Nanobody recognition of an Exiguobacterium acetyltransferase

The site on this GNAT family N-acetyltransferase from Exiguobacterium posed a problem of mixed chemistry. Aromatic and aliphatic side chains lay among acidic and basic ones, so a binder had to cover nonpolar surface while finding partners for the polar groups it buried.

Target sequence: MYKTAAILTFTTIDPVIDRATITAFRNDAHRCSYGEKFPFEEASYLKWIETRVDRFPAGFVLVKEDGQPIGQLELQIVLIDDVDFGFINLIYIVPAYRGNGYGHLLTDYAETFFKSNEVESYQLRVSPFNTRAIAFYEKSGFQKIKEVTQPHMLLCYIKTIGR

Starting nanobody: QVQLVESGGGLVQAGGSLRLSCAASGRTFSRYYAGWFRQAPGKEREFVAVVSGDGGSTDYAHSVKGRFTISRDNAKNTVYLQMNSLKPEDTAVYYCAVSYISDPGYIFDYWGQGTQVTVSS

Computed backbone of the complex, before any changes:
């Protein structure tokens, strides 16, 4: 039996049509990072994502396999001390697809998006309790640069995009 | 390097009003999201309000919506929190915070030292 190559599509989020899907994905990602201790604020999220999709339509996408949403990316360009960086607000894969190499497909898409916006590096934040994600990031060439506390500690990682 | 200094806290009776100010140092203040958080004794720090860099977008915690107003004056590098109809439950240390990065969880990079607000019954 041969493995069929995955065909992923990346489609701009429509906050009206995709509301149930993005809410479910963000809630699951929130729970993975913070557990039940800090509730997910759905109304604030939906308000936020409407403005972000307008600003970065290619950065706010559902990841689909055969038309079915299996993940989500939230990518933006930020200015930090007069330098533009890429930033990943969310890199999400549904549980059934985790551990199967899809993370690299998502980071490849993200880096293509960041290169097209002419940034040389990008950052993300991760809960110190998300040991699987941390291992993936460090193996993928990310380096820890600082910690922030909001409302609990997050580790900040940076990666330089290769040419 | 951003430094944030809150002021305007104090003791006030229930039903009263108070205006907090946060003076920010540093360049590109208008590029920051700015917000207010609070922490009551024995509780976790909680979100209160946020405003976008140009002042055009705001959001509030459910518990303060309709009573509190966040605003900013980019010419003065200052963020304000107008607190009306204060309740004893609003008693807390209030923190100003800013971030370069828009985030739905309101994760902030720079924090002030806080100012005490006490609402007596």
């Amino acid at each position: 039996m041969y493995k069929t190559a995955a065909i992923l599509t990346f489609t701009t989020i429509d906050p009206v049509i995709d509301r149930a899907t993005i809410t479910a994905f963000r809630n699951d990602a929130h729970r993975c990072s913070y557990g039940e201790k800090f509730p997910f604020e759905e109304a604030s999220y939906l308000k936020w994502i409407e403005t972000r999709v307008d600003r970065f339509p290619a950065g706010f996408v559902l990841v689909k396999e055969d038309g079915q949403p299996i993940g989500q990316l939230e990518l933006q360009i930020v200015l930090i001390d007069d330098v533009d960086f890429g930033f990943i607000n969310l890199i999400y894969i549904v549980p059934a697809y985790r551990g199967n190499g899809y993370g690299h497909l998502l980071t490849d898409y993200a880096e293509t998006f960041f290169k097209s916006n002419e940034v040389e590096s990008y950052q993300l934040r991760v809960s110190p309790f998300n040991t699987r994600a941390i291992a993936f990031y460090e193996k993928s060439g990310f380096q820890k640069i600082k910690e922030v506390t909001q409302p609990h500690m997050l580790l900040c990682y940076i990666k330089t995009i290769g040419r | 390097q951003v430094q944030l200094v809150e002021s305007g806290g104090g003791l006030v009776q229930a039903g009263g009003s108070l205006r907090l100010s946060c003076a920010a140092s540093g360049r590109t203040f208008s590029r920051y999201y700015a917000g207010w958080f609070r922490q009551a004794p024995g509780k976790e720090r909680e979100f209160v309000a946020v405003v976008s860099g140009d002042g055009g977008s705001t959001d509030y915690a459910h518990s303060v919506k309709g009573r509190f107003t966040i605003s900013r004056d980019n010419a003065k590098n200052t963020v304000y929190l107008q607190m009306n109809s204060l309740k004893p439950e609003d008693t807390a240390v209030y923190y100003c915070a800013v971030s370069y990065i828009s985030d739905p969880g309101y994760i902030f990079d720079y924090w002030g030292q806080g100012t005490q607000v006490t609402v007596s019954s």

All structures and binding effects described here were computed, and none was measured. Residues are numbered sequentially along each chain, not by an antibody scheme.

At the start, the nanobody's CDR3 lay across the target's helical and strand residues, with CDR2 against the helix bearing S44 and K47, and CDR1 near target L79. Each variant was made from the working design, the best so far, and compared with it. Mutations always refer to the nanobody.

1. Y33→F in CDR1 and S57→N in CDR2 replaced residues that only grazed target R52 and K47, respectively. Predicted affinity was essentially unchanged, and the starting sequence remained the working design. Neither new residue made a steady contact, suggesting that the two lost hydroxyls had contributed little.

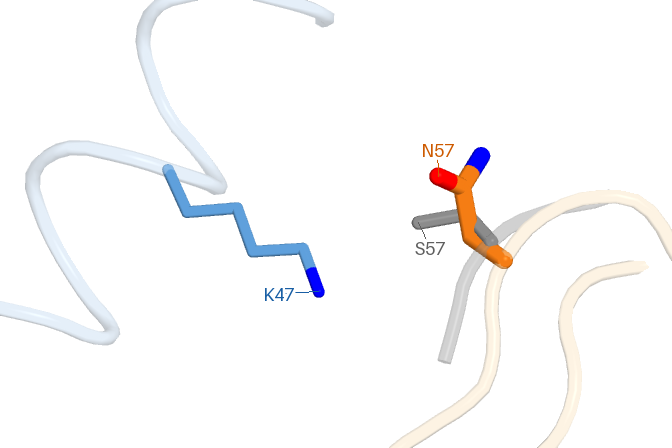
S57→N near target K47, with the old side chain in gray, the new one in orange and target residues in blue. These views use one predicted model apiece and draw its polar contacts as dashes; a bond that most other predictions lack is treated as absent in the text.

2. T28→V and Y32→F each removed a hydroxyl from CDR1, where T28 had brushed target D82 and Y32 had no lasting contact. Predicted affinity was higher, and this variant became the working design. V28 lightly touched target D81, while F32 still had no partner. These contacts did not explain the gain, and neither mutation could be credited alone.

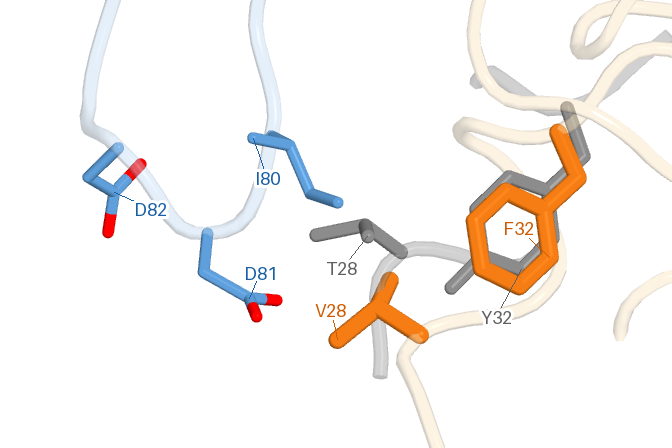
T28→V and Y32→F with target I80, D81 and D82.

3. V28→H was paired with Y106→N in CDR3. V28 had skimmed target D81, and Y106 target S44 and P151. The pair left predicted affinity about level and was not kept. H28 brushed target D82 and N106 brushed P151, so both positions appeared to be peripheral and able to accept these polar replacements.

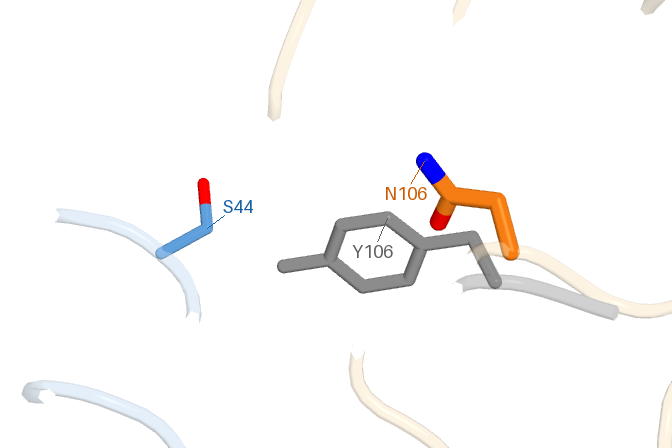
Y106→N beside target S44.

4. R27→T in CDR1 accompanied Y106→L, replacing an arginine that just reached target D81 and the tyrosine near target S44 and P151. Predicted affinity was far lower, and no reliable binding arrangement emerged. Removing a positive charge near the target's acidic loop may have mattered, but such faint original contacts could not account for so large a loss.

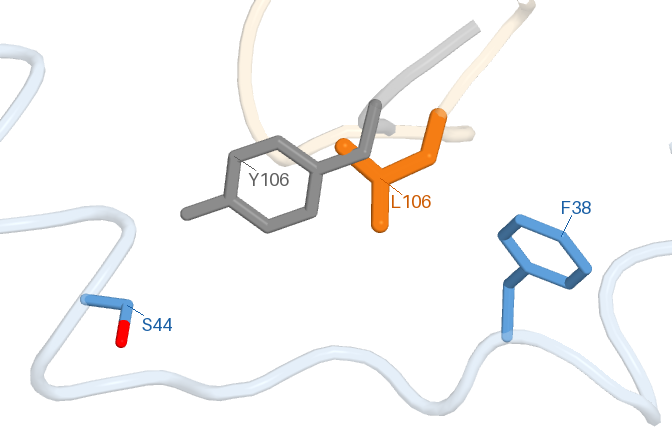
Y106→L with target F38 and S44.

5. S102→A and Y106→E both altered CDR3. S102 had hydrogen-bonded to target W48, rested against R52 and made backbone hydrogen bonds to Q76 and N89, whereas Y106 lay at the margin. The variant had much lower predicted affinity and could not be placed with confidence. Alanine lacked the hydroxyl that presumably bonded to W48, although the new negative charge at 106 could also have been responsible.

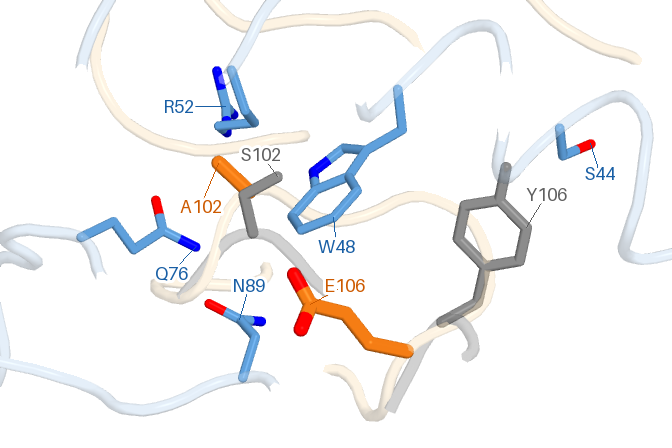
S102→A and Y106→E with target S44, W48, R52, Q76 and N89.

6. T58→E in CDR2 was combined with I101→M in CDR3. The backbone of T58 had hydrogen-bonded to target K47, and I101 had nestled against target V78, F85 and F87. Predicted affinity fell steeply, leaving the complex poorly defined. Methionine, though hydrophobic, may have fitted this patch less well than branched isoleucine; the glutamate's share was unresolved.

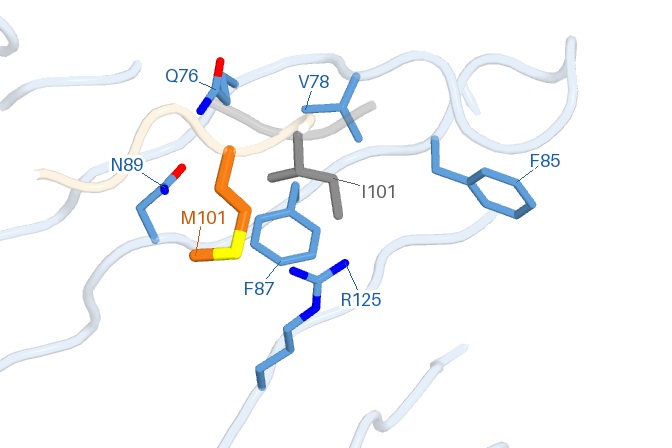
I101→M among target V78, F85, F87 and neighboring residues.

7. I101→V shortened the side chain on the same hydrophobic patch, and P104→L replaced a CDR3 proline seated against target Y45 and W48. The result was far lower predicted affinity, without a dependable model of the complex. Valine may have underfilled the patch, while leucine gave up the ring that both restrained the backbone and presented a compact face to the aromatics.

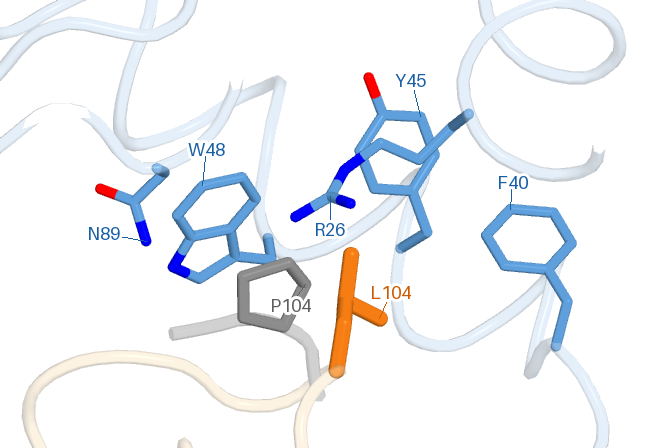
P104→L with target R26, F40, Y45, W48 and N89.

8. R27→K and Y106→K put lysines in place of residues that had grazed target D81 and target S44 and P151, respectively. Predicted affinity rose, and both were carried into the working design. K27 held no steady contact and K106 stayed lightly against S44 and P151, but framework F37 now met target P151. Losing the bulky tyrosine may have let the framework settle closer, though asparagine and leucine at 106, with other partner mutations, had brought no gain.

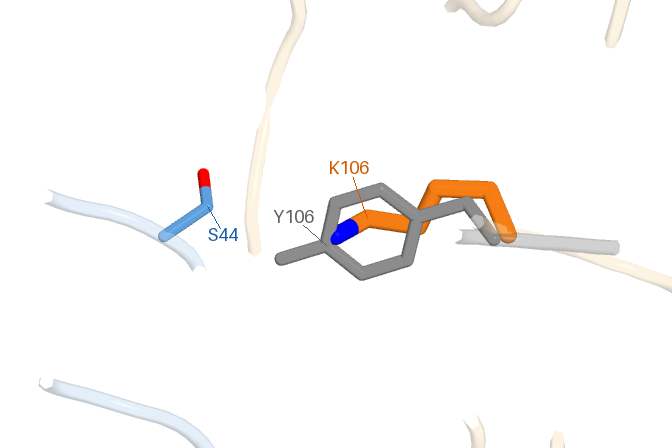
Y106→K beside target S44.

9. Y33→L changed a residue then without a steady partner, and S102→L changed the serine engaged with target W48, R52, Q76 and N89. Predicted affinity was much lower, and the nanobody's placement became uncertain. Leucine at 102 was bulkier and had no side-chain hydrogen bond to offer, a plausible cause, although L33 might also have disturbed the nanobody's own loops.

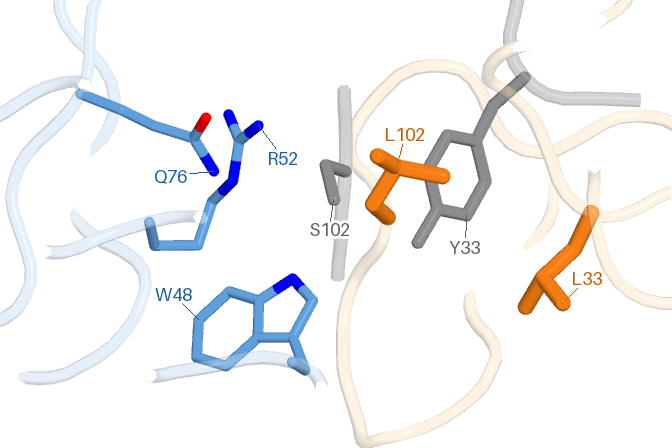
S102→L and Y33→L with target W48, R52 and Q76.

10. Y100→M replaced a CDR3 ring lying against target I80, and S102→H replaced the serine bonded to target W48. Again, predicted affinity dropped sharply. M100 still met I80, and H102 kept the backbone bonds to target Q76 and N89, but it merely leaned on W48 and no longer touched R52. Nanobody F37 lost target P151, and nanobody D109 lost a salt bridge to target K146. Together with the alanine and leucine variants, this suggested that position 102 needed both small size and a hydroxyl.

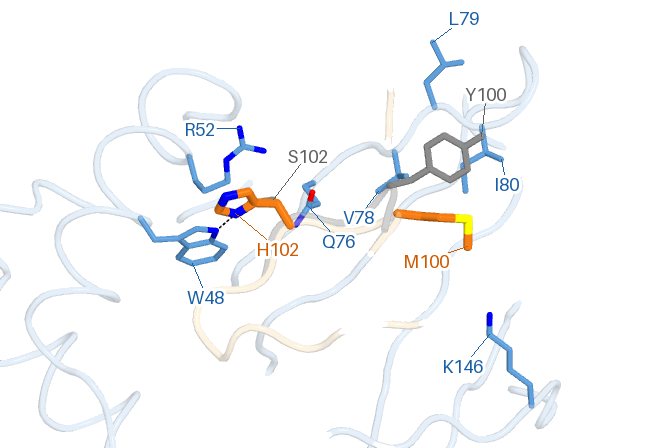
S102→H and Y100→M with target W48, R52, Q76, I80 and their neighbors.

11. I101→M, at the contact with target V78 and F87, was joined by K106→Y, which restored the original residue near target S44 and P151. Predicted affinity was far below that of the working design, and no convincing complex formed in the model. Tyrosine at 106 had been compatible with a defined interface earlier, so suspicion fell mainly on the shape of methionine at 101.

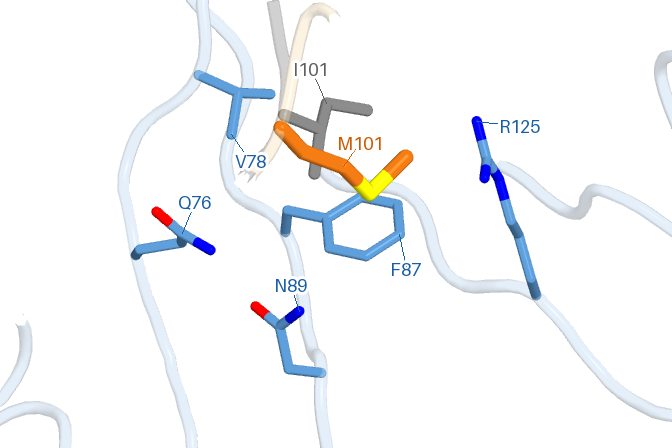
I101→M with target Q76, V78, F87, N89 and R125.

12. Y33→R altered a position without lasting contact, while P104→Y exchanged the proline against target Y45 and W48 for an aromatic ring. This variant had lower predicted affinity. R33 found no partner. Y104 kept both aromatic contacts and reached target R26 and F40, and nanobody Y100 gained target F85. However, nanobody T58 and D59 lost their hydrogen bonds to target K47 and S44, and F37 left target P151. The larger ring may have won local contact by displacing the rest of the binder.

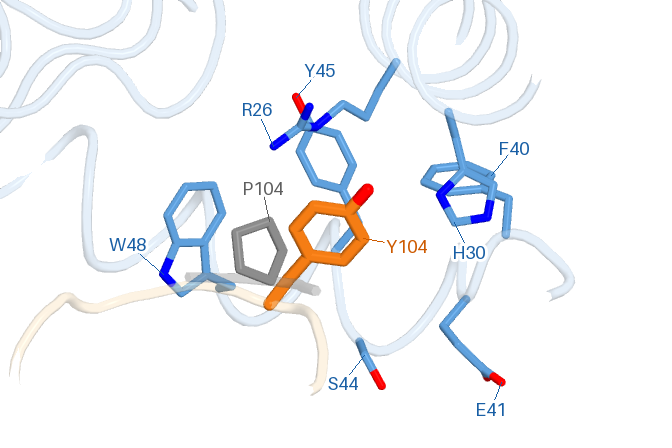
P104→Y with target R26, F40, Y45, W48 and surrounding residues.

13. P104→L was combined with I107→V, changing the CDR3 contacts with target Y45 and W48 and with target R125 and L154, respectively. A large fall in predicted affinity followed, with no trustworthy binding geometry. The recurrence of L104 in such a variant pointed toward loss of the proline, although trimming I107 could have loosened its packing too.

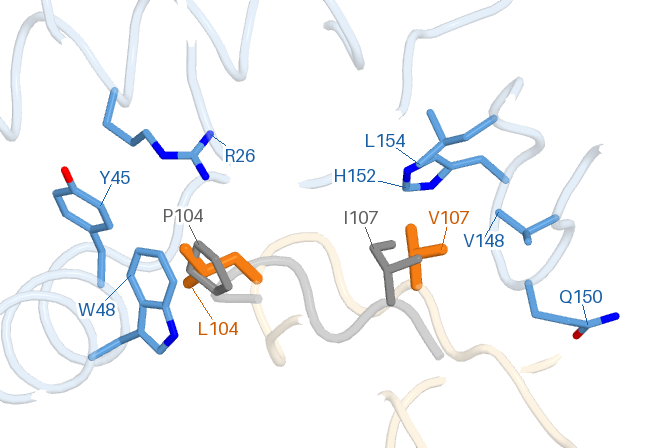
I107→V and P104→L with target Y45, W48, L154 and nearby residues.

14. D103→W and P104→A changed adjacent CDR3 residues. D103 had formed a hydrogen bond with target N89 and a salt bridge with R125, next to the proline's contact with target Y45 and W48. Predicted affinity was much lower, and the docking remained unsettled. Tryptophan could not replace a carboxylate's interactions, and alanine probably left the loop more flexible; either might have sufficed.

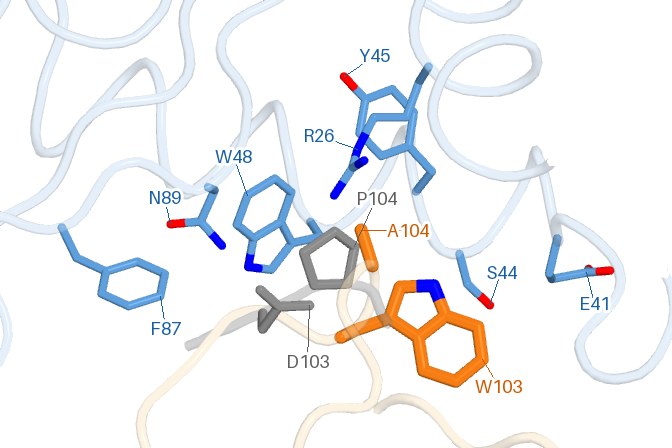
D103→W and P104→A with target Y45, W48, F87, N89 and their neighbors.

15. Y100→A and I101→Y replaced the residues covering target I80 and target V78 and F87, in effect moving an aromatic ring one position along. Predicted affinity declined heavily, and the model gave no secure placement. Alanine probably left I80 uncovered, while tyrosine may have been too large for the space that isoleucine had occupied.

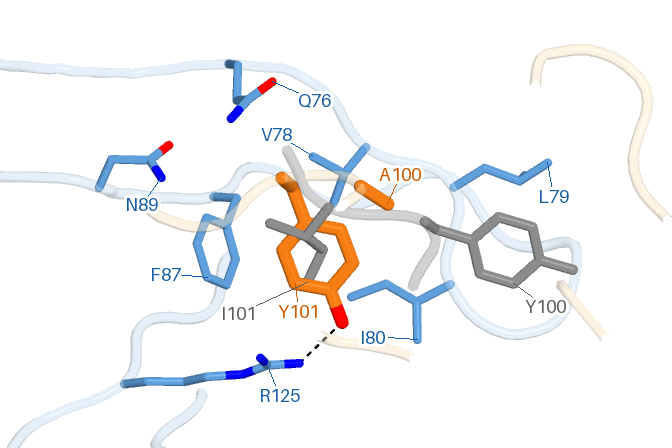
Y100→A and I101→Y with target V78, I80, F87 and adjoining residues.

16. G53→R and S57→L enlarged CDR2 residues, the glycine having had no steady contact and the serine only a glancing one with target K47. Predicted affinity was higher, and both mutations were retained. L57 brushed target T51, while R53 came close to target R55, a normally unfavorable pairing of like charges. Elsewhere, nanobody K27 and R31 gained salt bridges to target D81 and D82, respectively, and Y100 gained a hydrogen bond to D81. The benefit may therefore have come indirectly, through better seating against the acidic loop.

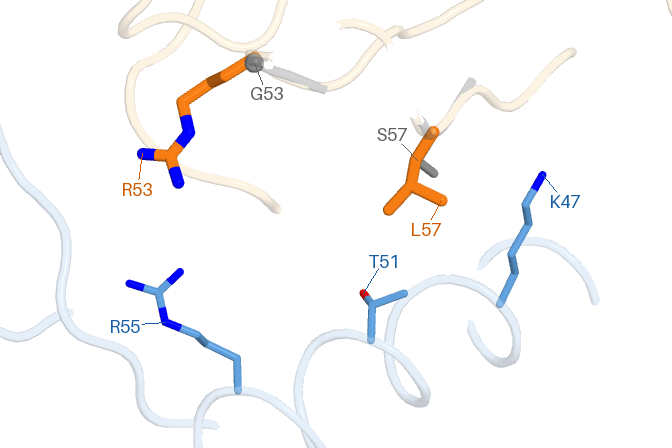
G53→R and S57→L with target K47, T51 and R55.

Variant 16 was the best design overall, carrying R27→K, T28→V, Y32→F, G53→R, S57→L and Y106→K. Its predicted affinity was far higher than that of the start, and its interface was modelled with moderate confidence.

Final nanobody: QVQLVESGGGLVQAGGSLRLSCAASGKVFSRFYAGWFRQAPGKEREFVAVVSRDGGLTDYAHSVKGRFTISRDNAKNTVYLQMNSLKPEDTAVYYCAVSYISDPGKIFDYWGQGTQVTVSS

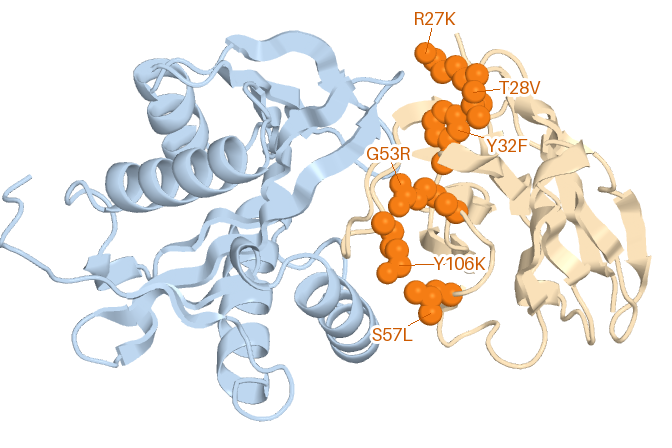
The final complex, with the target in pale blue, the nanobody in pale orange and side chains that differ from the start as orange spheres.

For this target, the predictions favored a preserved CDR3 core: tyrosine at 100 for target I80 and D81, isoleucine at 101 for V78 and F87, a small hydroxyl at 102 for W48, aspartate at 103 for N89, and proline at 104 for Y45 and W48. Nanobody I107 covered target L154 and R125, and D109 paired with target R125 and K146. Around this core, the favored design offered positive side chains at 27 and 31 to target D81 and D82, hydrogen bonds from 58 and 59 to target K47 and S44, and framework packing against target F38, Q150 and P151.

The predictions argued against resizing or reshaping the residues at 100 to 104, since every variant that did so had lower computed affinity, and against gaining local contacts at the expense of hydrogen bonds elsewhere. Gains came from weakly contacting edge positions, although not every change there was tolerated. Because all mutations were made in pairs, these preferences for individual side chains remained inferences.